# Interface substitutions in an antibody Fv against ribonuclease P protein

## The starting design

The starting design is an antibody Fv whose heavy chain (HC) and light chain (LC) meet over a surface loop of the ribonuclease P protein component. All structures and binding effects described here are computed, and experiments could give different answers.

Target sequence: MLPAPYRLRDRRAFQALYQAGQRRSGAGLILLFQPMPAGCEGIPSQVGLVIGKKVSKSAVKRNRLRRRLREILRPLCPNLKPGYRLLLISKPNLLTYKWPELQAEVHRLLQKADLLVSPSPDPEPS

Starting design: VH: QVQLVQSGAEVKKPGASVKVSCKASGYTFTSSAIHWVRQAPGQGLEWMGYIDTKHGTPKYAQNFQDRVTMTRDTSISTAYMELSRLRSDDTAVYYCARLELSDSDKIRIYWGQGTTVTVSS VL: DIVMSQSPSSLSASVGDRVTITCKSSQSLFDSPNKEYALAWYQQKPGKSPKLLIYWASRLQSGVPDRFSGSGSGTDFTLTISSLQPEDFATYYCQQLDGGRTFGQGTKLEIK

Predicted structure:
């Protein structure tokens, strides 16, 4: 599971993303994203995953894909631009992706949306 | 438990600079911004800006943009606010604050204890 | 910048009273993507840091007694204390949560 600060769980936030979120499409994933409500500056971005039955009727296969996506996202979450809500929606063909392809697809979409920020080094002691 | 501990009181002359520190504990320092708010004696609250502690990117209130610098040192979980070209009307208590948003849209704010800065001739 | 105007500047009241404080912004605080109003209310006692009471105009912060409530829309907002308690004598501030994050000038609530 993603660490709690990075998890998107609120049903209303999912609805808002579907209704008004900005969209970026890739070959195997769709990314929806939007700013958090006002007053949430600097709060870690929250990420949700949607893997529907159209991707696979097998709950085992859906859960495995969900675990793989979480493992890819875990090191990326601290480097997300803060103050956003994100939703990654799987297309059926994502099931056929090998690990390097899955990693690249996630990273490419986040870059395409300008949601990845490299950490700045700490200032040198004076 | 989340705690923000600020540096001690300062007395400065007009034209000098002051740098207030805010040391965070009880949470991952880079997981949220640190805001700065001040309050002159007998006056209201005034937001000064914040710093994104992960990326080091500040945002300043218009009234302070030319005199304030906000930085952080992630190795010691500490944020800094420096105010230059001090005037007597900069005499105030300076607070740091951290904002937390739960996954159920509940907000919490954790405040530092405040740092009194006195600017006198 | 969004200007926040509070009224009254000060108020005298007795324990048990219903108290209403108003806050007006120079422009709408509607956060259209999130369908929330970008306004917070704070309580501050002398020598203490501010305490968040209400966020997004009407959402009660955890641990705040339910005698506190917030309402309003657009540019006009109200903080209500339904039955004033001894610990409620303090100064109250509204804050817009949009660009500039400006506070109202405060309302001092005093014992009558």

Numbering runs sequentially along each chain and follows no antibody scheme. Binder residues are marked HC or LC, and unmarked residues belong to the target.

The interface centers on the loop from Met36 to Ile43. LC Asp31, LC Asn34, LC Trp56 and LC Leu97 gather around Pro37 and Ala38. Further along, LC Arg101 forms a salt bridge with Glu41, HC Ala33 shares a backbone hydrogen bond with Gly42, and HC Leu99 and HC Leu101 rest against Ile43. Outside the loop, HC Asp103 pairs with Arg9 and HC Asp105 with Arg85.

## HC p.Leu99His and LC p.Asp31Asn

The variant carrying HC p.Leu99His and LC p.Asp31Asn is set against the starting design, and its predicted binding is far inferior. Originally, HC Leu99 lies against Ile43 and LC Asp31 hydrogen-bonds to the Ala38 backbone. The variant cannot be placed reliably, so its contacts are unknown. A polar imidazole may suit Ile43 poorly, but either substitution could be responsible.

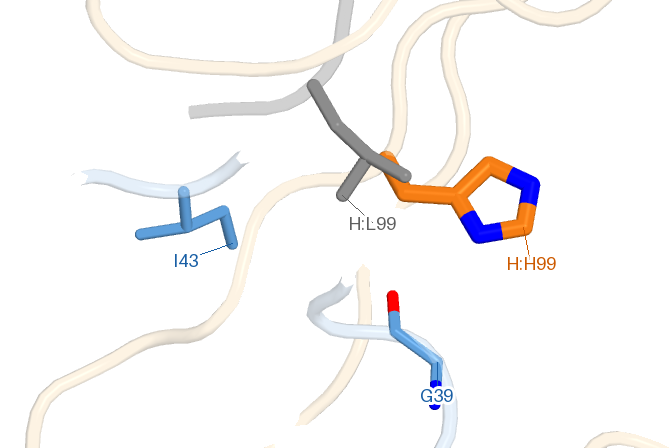
HC p.Leu99His, with the old side chain in gray, the new one in orange and target Gly39 and Ile43 in blue. The close-ups each come from a single predicted structure, whose polar contacts are dashed; some don't hold up in repeat predictions, and the text doesn't count them.

## HC p.Asp103Trp and LC p.Arg101Val

With HC p.Asp103Trp and LC p.Arg101Val, the Fv is predicted to bind much less tightly than the starting design. Neither new side chain is charged, so the salt bridges from HC Asp103 to Arg9 and from LC Arg101 to Glu41 cannot persist. Their loss is a plausible cause, although the modelled complex is too uncertain to confirm it.

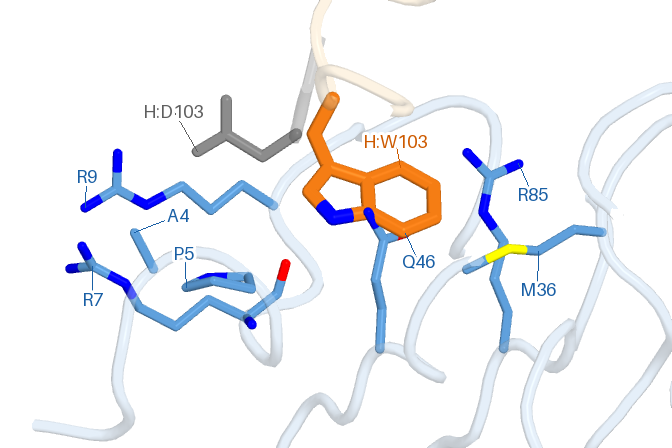
HC p.Asp103Trp, with the variant laid onto the earlier pose, near target Arg7, Arg9 and Arg85.

## HC p.Leu101Lys and LC p.Asn34Gly

Together, HC p.Leu101Lys and LC p.Asn34Gly seem unfavorable to predicted binding, and the starting design remains the current lead. There, HC Leu101 touches Cys40 and Ile43, while LC Asn34 lies against Pro37 and hydrogen-bonds to the backbone of Pro35 and Met36. Glycine removes that amide and may loosen CDR-L1, but no dependable structure of the variant is available.

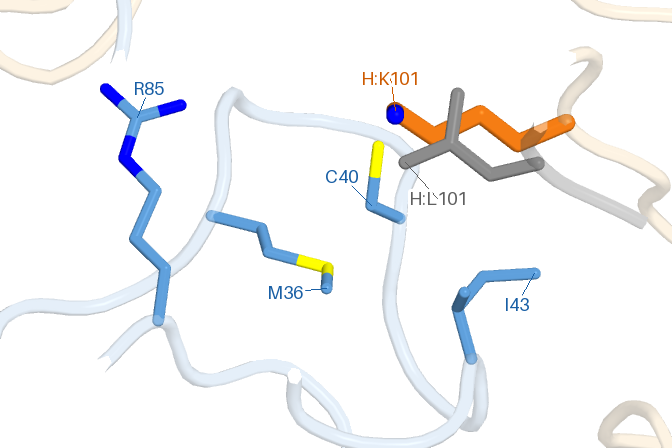
HC p.Leu101Lys near target Met36, Cys40, Ile43 and Arg85.

## HC p.Leu101Lys alone

Compared with the starting design, HC p.Leu101Lys alone gives superior predicted binding and becomes the current lead. The lysine keeps the contact with Ile43, exchanges Cys40 for Met36 and gains a backbone hydrogen bond to Gln46. Its long hydrocarbon stem probably stands in for leucine, and the gains appear to outweigh a positive charge near Arg85 and the loss of that residue's salt bridge to HC Asp105. The preceding variant differs only by LC p.Asn34Gly, which is therefore the harmful change in that pair.

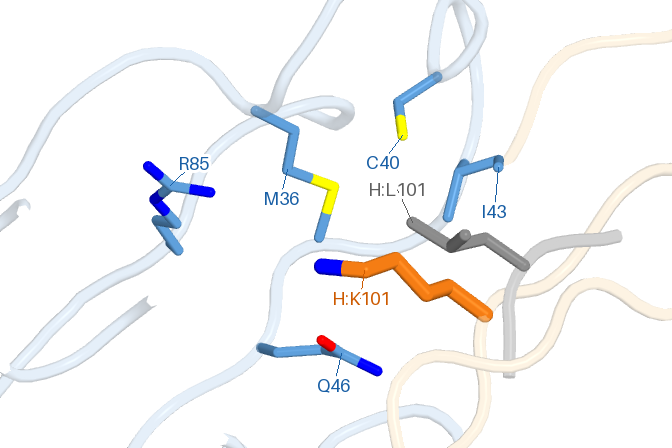
HC p.Leu101Lys near target Met36, Cys40, Ile43, Gln46 and Arg85.

## HC p.Lys101Asn and HC p.Ile107Leu

The variant with HC p.Lys101Asn and HC p.Ile107Leu is expected to bind far less tightly than the current lead. In the lead, HC Lys101 spans Met36 and Ile43, whereas HC Ile107 only grazes Ile43. A short, polar asparagine may fail to cover this nonpolar patch. The variant's placement is unresolved, however, and the leucine may also contribute.

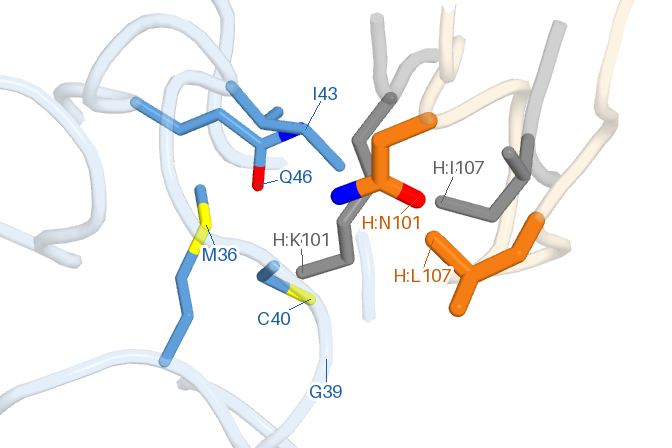
HC p.Lys101Asn and HC p.Ile107Leu near target Met36, Gly39, Cys40 and Ile43.

## HC p.Lys54Ile and HC p.Ile107Trp

Placed in the current lead, HC p.Lys54Ile and HC p.Ile107Trp appear unfavorable to modelled binding. HC Lys54 hydrogen-bonds to Asn79 and touches Pro119, while its replacement sits against Pro44 and Pro78. The tryptophan reaches Gly39 and Cys40, but HC Lys101 loses its Met36 contact and its bond to Gln46. The added nonpolar contact may not repay the lost polar interactions.

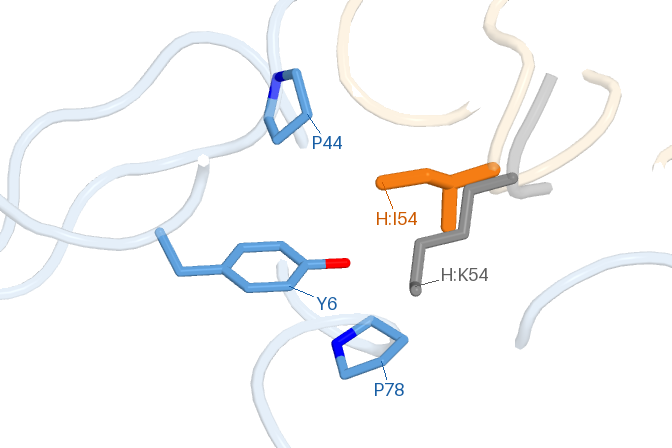
HC p.Lys54Ile, with the old binder laid onto the new pose, near target Tyr6, Pro44 and Pro78.

## HC p.Ser31Tyr and HC p.Lys54Arg

When the variant with HC p.Ser31Tyr and HC p.Lys54Arg is set against the current lead, its computed binding is superior, and both substitutions are carried forward. Where the serine only brushes the target, the tyrosine lies against Pro5, Tyr6 and Pro44, a ring-rich surface that suits an aromatic side chain. The arginine meets Pro78 in place of Asn79, and HC His55 gains a hydrogen bond to the Pro78 backbone. The backbone bonds from HC Ala33 to Gly42 and from HC Lys101 to Gln46 are lost. Neither substitution can be credited alone.

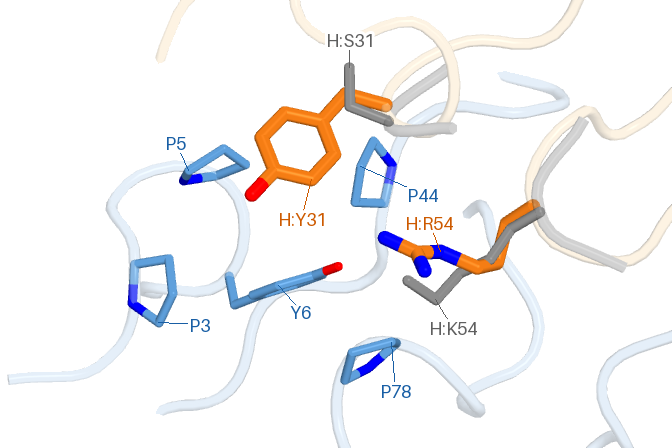
HC p.Lys54Arg and HC p.Ser31Tyr, with the old binder laid onto the new pose, near target Pro5, Tyr6, Pro44 and Pro78.

## HC p.Lys101Leu and LC p.Asp31Tyr

With HC p.Lys101Leu and LC p.Asp31Tyr, the Fv is predicted to bind more tightly than the current lead, which it replaces. The restored leucine touches Cys40 and Ile43, as the lysine does in the preceding lead. LC Tyr31 hydrogen-bonds to the backbone at Met36 instead of Ala38 and covers Pro37 and Ala38. HC Ala33 regains its bond to Gly42, while LC Asn34 gives up hydrogen bonds. The tyrosine's broader contact may explain the gain, but its effect is not isolated.

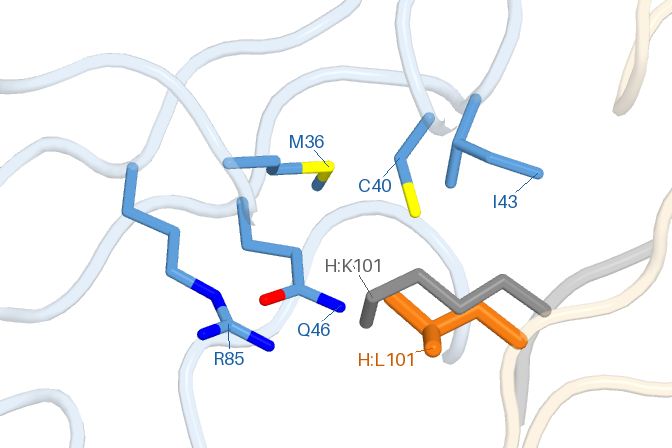
HC p.Lys101Leu near target Met36, Cys40, Ile43 and Arg85.

## HC p.Arg54Ser

HC p.Arg54Ser seems unfavorable to predicted binding in the current lead. The arginine here hydrogen-bonds to Tyr6 and leans on Pro78, whereas serine scarcely reaches Pro78. The shorter side chain probably cannot bridge these parts of the target, and new contacts elsewhere, with Gly42 and Arg9, do not compensate.

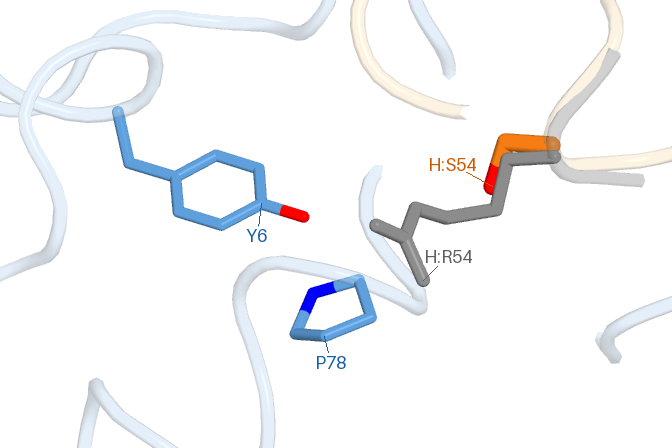
HC p.Arg54Ser near target Tyr6 and Pro78.

## HC p.Leu99Val

The HC p.Leu99Val variant is compared with the current lead, and its predicted binding is essentially indistinguishable, so leucine is retained. Valine only skims Gly39 and Ile43. HC Leu101 also loses contact with Ile43, while LC Leu97 gains Gly39. A smaller aliphatic residue thus appears tolerable, although the contacts do not explain why reduced coverage of Ile43 costs so little.

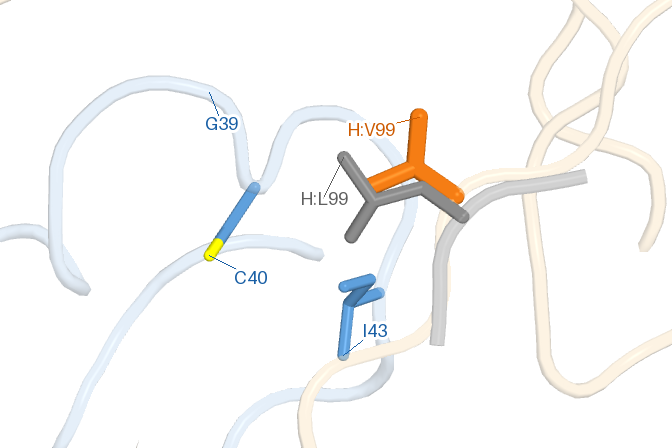
HC p.Leu99Val near target Gly39, Cys40 and Ile43.

## HC p.Ser32Arg

The HC p.Ser32Arg variant is expected to bind much less tightly than the current lead. The serine sits at the edge of Gly42 and Ile43. Arginine presses against Ile43, but HC Leu99 loses that residue, HC Ala33 loses its bond to Gly42, and LC Tyr31 leaves Ala38. The bulky, charged side chain probably disturbs the seating of the target loop.

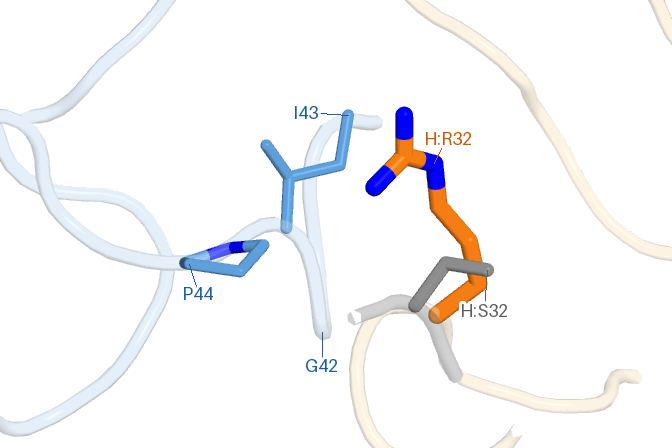
HC p.Ser32Arg near target Gly42, Ile43 and Pro44.

## HC p.Tyr31Leu and LC p.Pro33Ser

In the current lead, HC p.Tyr31Leu with LC p.Pro33Ser appears strongly unfavorable to computed binding. The leucine keeps Pro5 but trades Tyr6 for Pro44. The serine replaces proline's packing against Pro35 with a hydrogen bond to its backbone, and touches Gln34. HC Ala33 also parts from Gly42, and HC Leu99 from Ile43. Lost aromatic contact, a more flexible CDR-L1, or both could account for the decline.

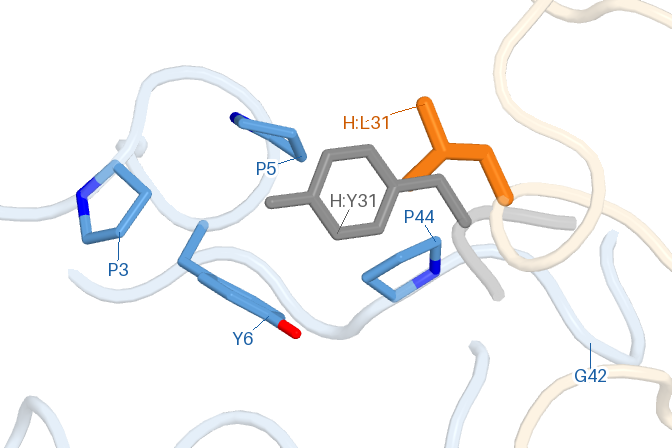
HC p.Tyr31Leu near target Pro5, Tyr6, Gly42 and Pro44.

## HC p.Ala33His and LC p.Trp56Arg

Set against the current lead, the variant with HC p.Ala33His and LC p.Trp56Arg shows far inferior predicted binding. The histidine still touches Gly42 but lacks alanine's backbone hydrogen bond. Likewise, the arginine stays on Pro37 but lacks tryptophan's bond to the Ala38 backbone. HC Tyr50 loses Glu41, and LC Leu97 loses Ala38. Histidine may crowd the close approach to Gly42, and arginine may cover proline less well than an indole does, but their shares are unknown.

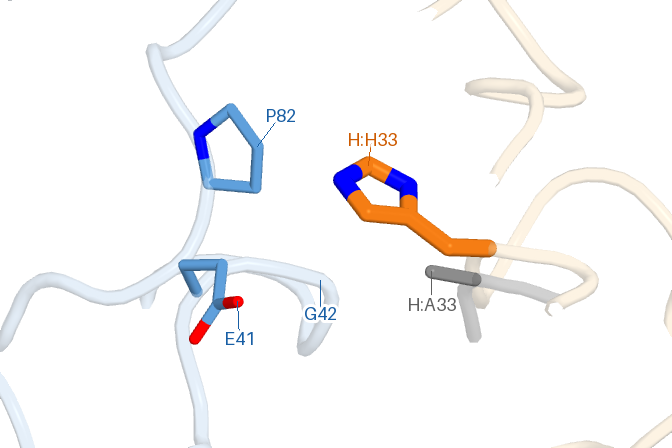
HC p.Ala33His near target Glu41, Gly42 and Pro82.

## HC p.Leu101Phe

The HC p.Leu101Phe variant is predicted to bind far less tightly than the current lead. Phenylalanine retains Cys40 and Ile43 and extends to Met36, Pro37 and Arg85. However, HC Leu99 loses Ile43, LC Tyr31 loses Ala38, and LC Pro33 shifts from Pro35 to Gln34. The rigid ring seems to gain its contacts at the expense of the surrounding fit.

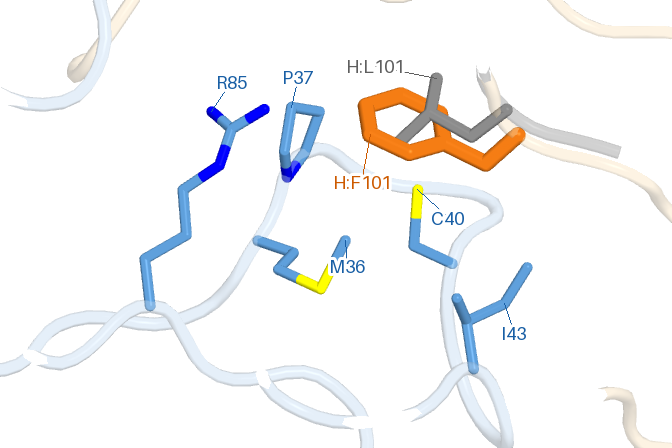
HC p.Leu101Phe near target Met36, Pro37, Cys40, Ile43 and Arg85.

## The final design

The best design differs from the start by HC p.Ser31Tyr, HC p.Lys54Arg and LC p.Asp31Tyr, with HC position 101 returned to leucine. Its predicted binding is far better than that of the starting design, and its interface is modelled with confidence.

Final design: VH: QVQLVQSGAEVKKPGASVKVSCKASGYTFTYSAIHWVRQAPGQGLEWMGYIDTRHGTPKYAQNFQDRVTMTRDTSISTAYMELSRLRSDDTAVYYCARLELSDSDKIRIYWGQGTTVTVSS VL: DIVMSQSPSSLSASVGDRVTITCKSSQSLFYSPNKEYALAWYQQKPGKSPKLLIYWASRLQSGVPDRFSGSGSGTDFTLTISSLQPEDFATYYCQQLDGGRTFGQGTKLEIK

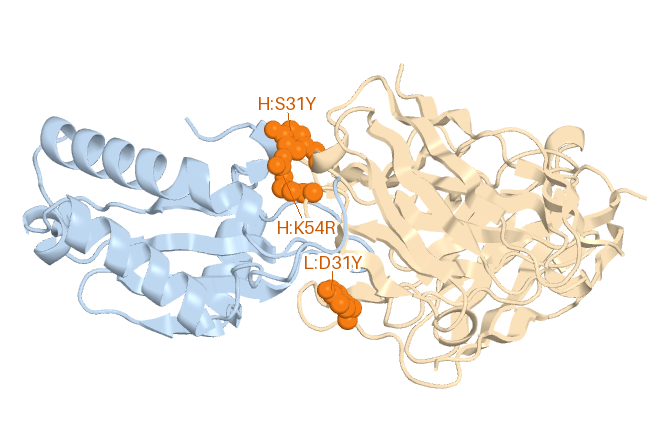
The final complex, with the target in pale blue, the binder in pale orange and the side chains that differ from the start as orange spheres.

## What the target wants from a binder

The predictions favor a close fit around the loop from Met36 to Ile43, with aromatic side chains against nearby prolines. In the best design, LC Tyr31 and LC Trp56 cover Pro37 and hydrogen-bond to the loop backbone, LC Asn34 adjoins them, and HC Tyr31 lies on Pro5 and Tyr6. Small residues at HC positions 32 and 33 appear to let Gly42 approach. HC position 99 accepts leucine or valine, and HC position 101 suits leucine or lysine, both of which offer aliphatic surface to Ile43. At HC position 54, arginine is preferred to serine. The salt bridges of LC Arg101 with Glu41 and HC Asp103 with Arg9 seem worth keeping, although they are tested only together.

The clearest changes to avoid are arginine at HC position 32, phenylalanine at HC position 101, serine at HC position 54 and glycine at LC position 34. Histidine at HC position 33 or 99 and asparagine at HC position 101 are suspect on paired evidence only. Across the series, a larger side chain that touches more of the target can still lower predicted binding, probably by displacing its neighbors from the central loop.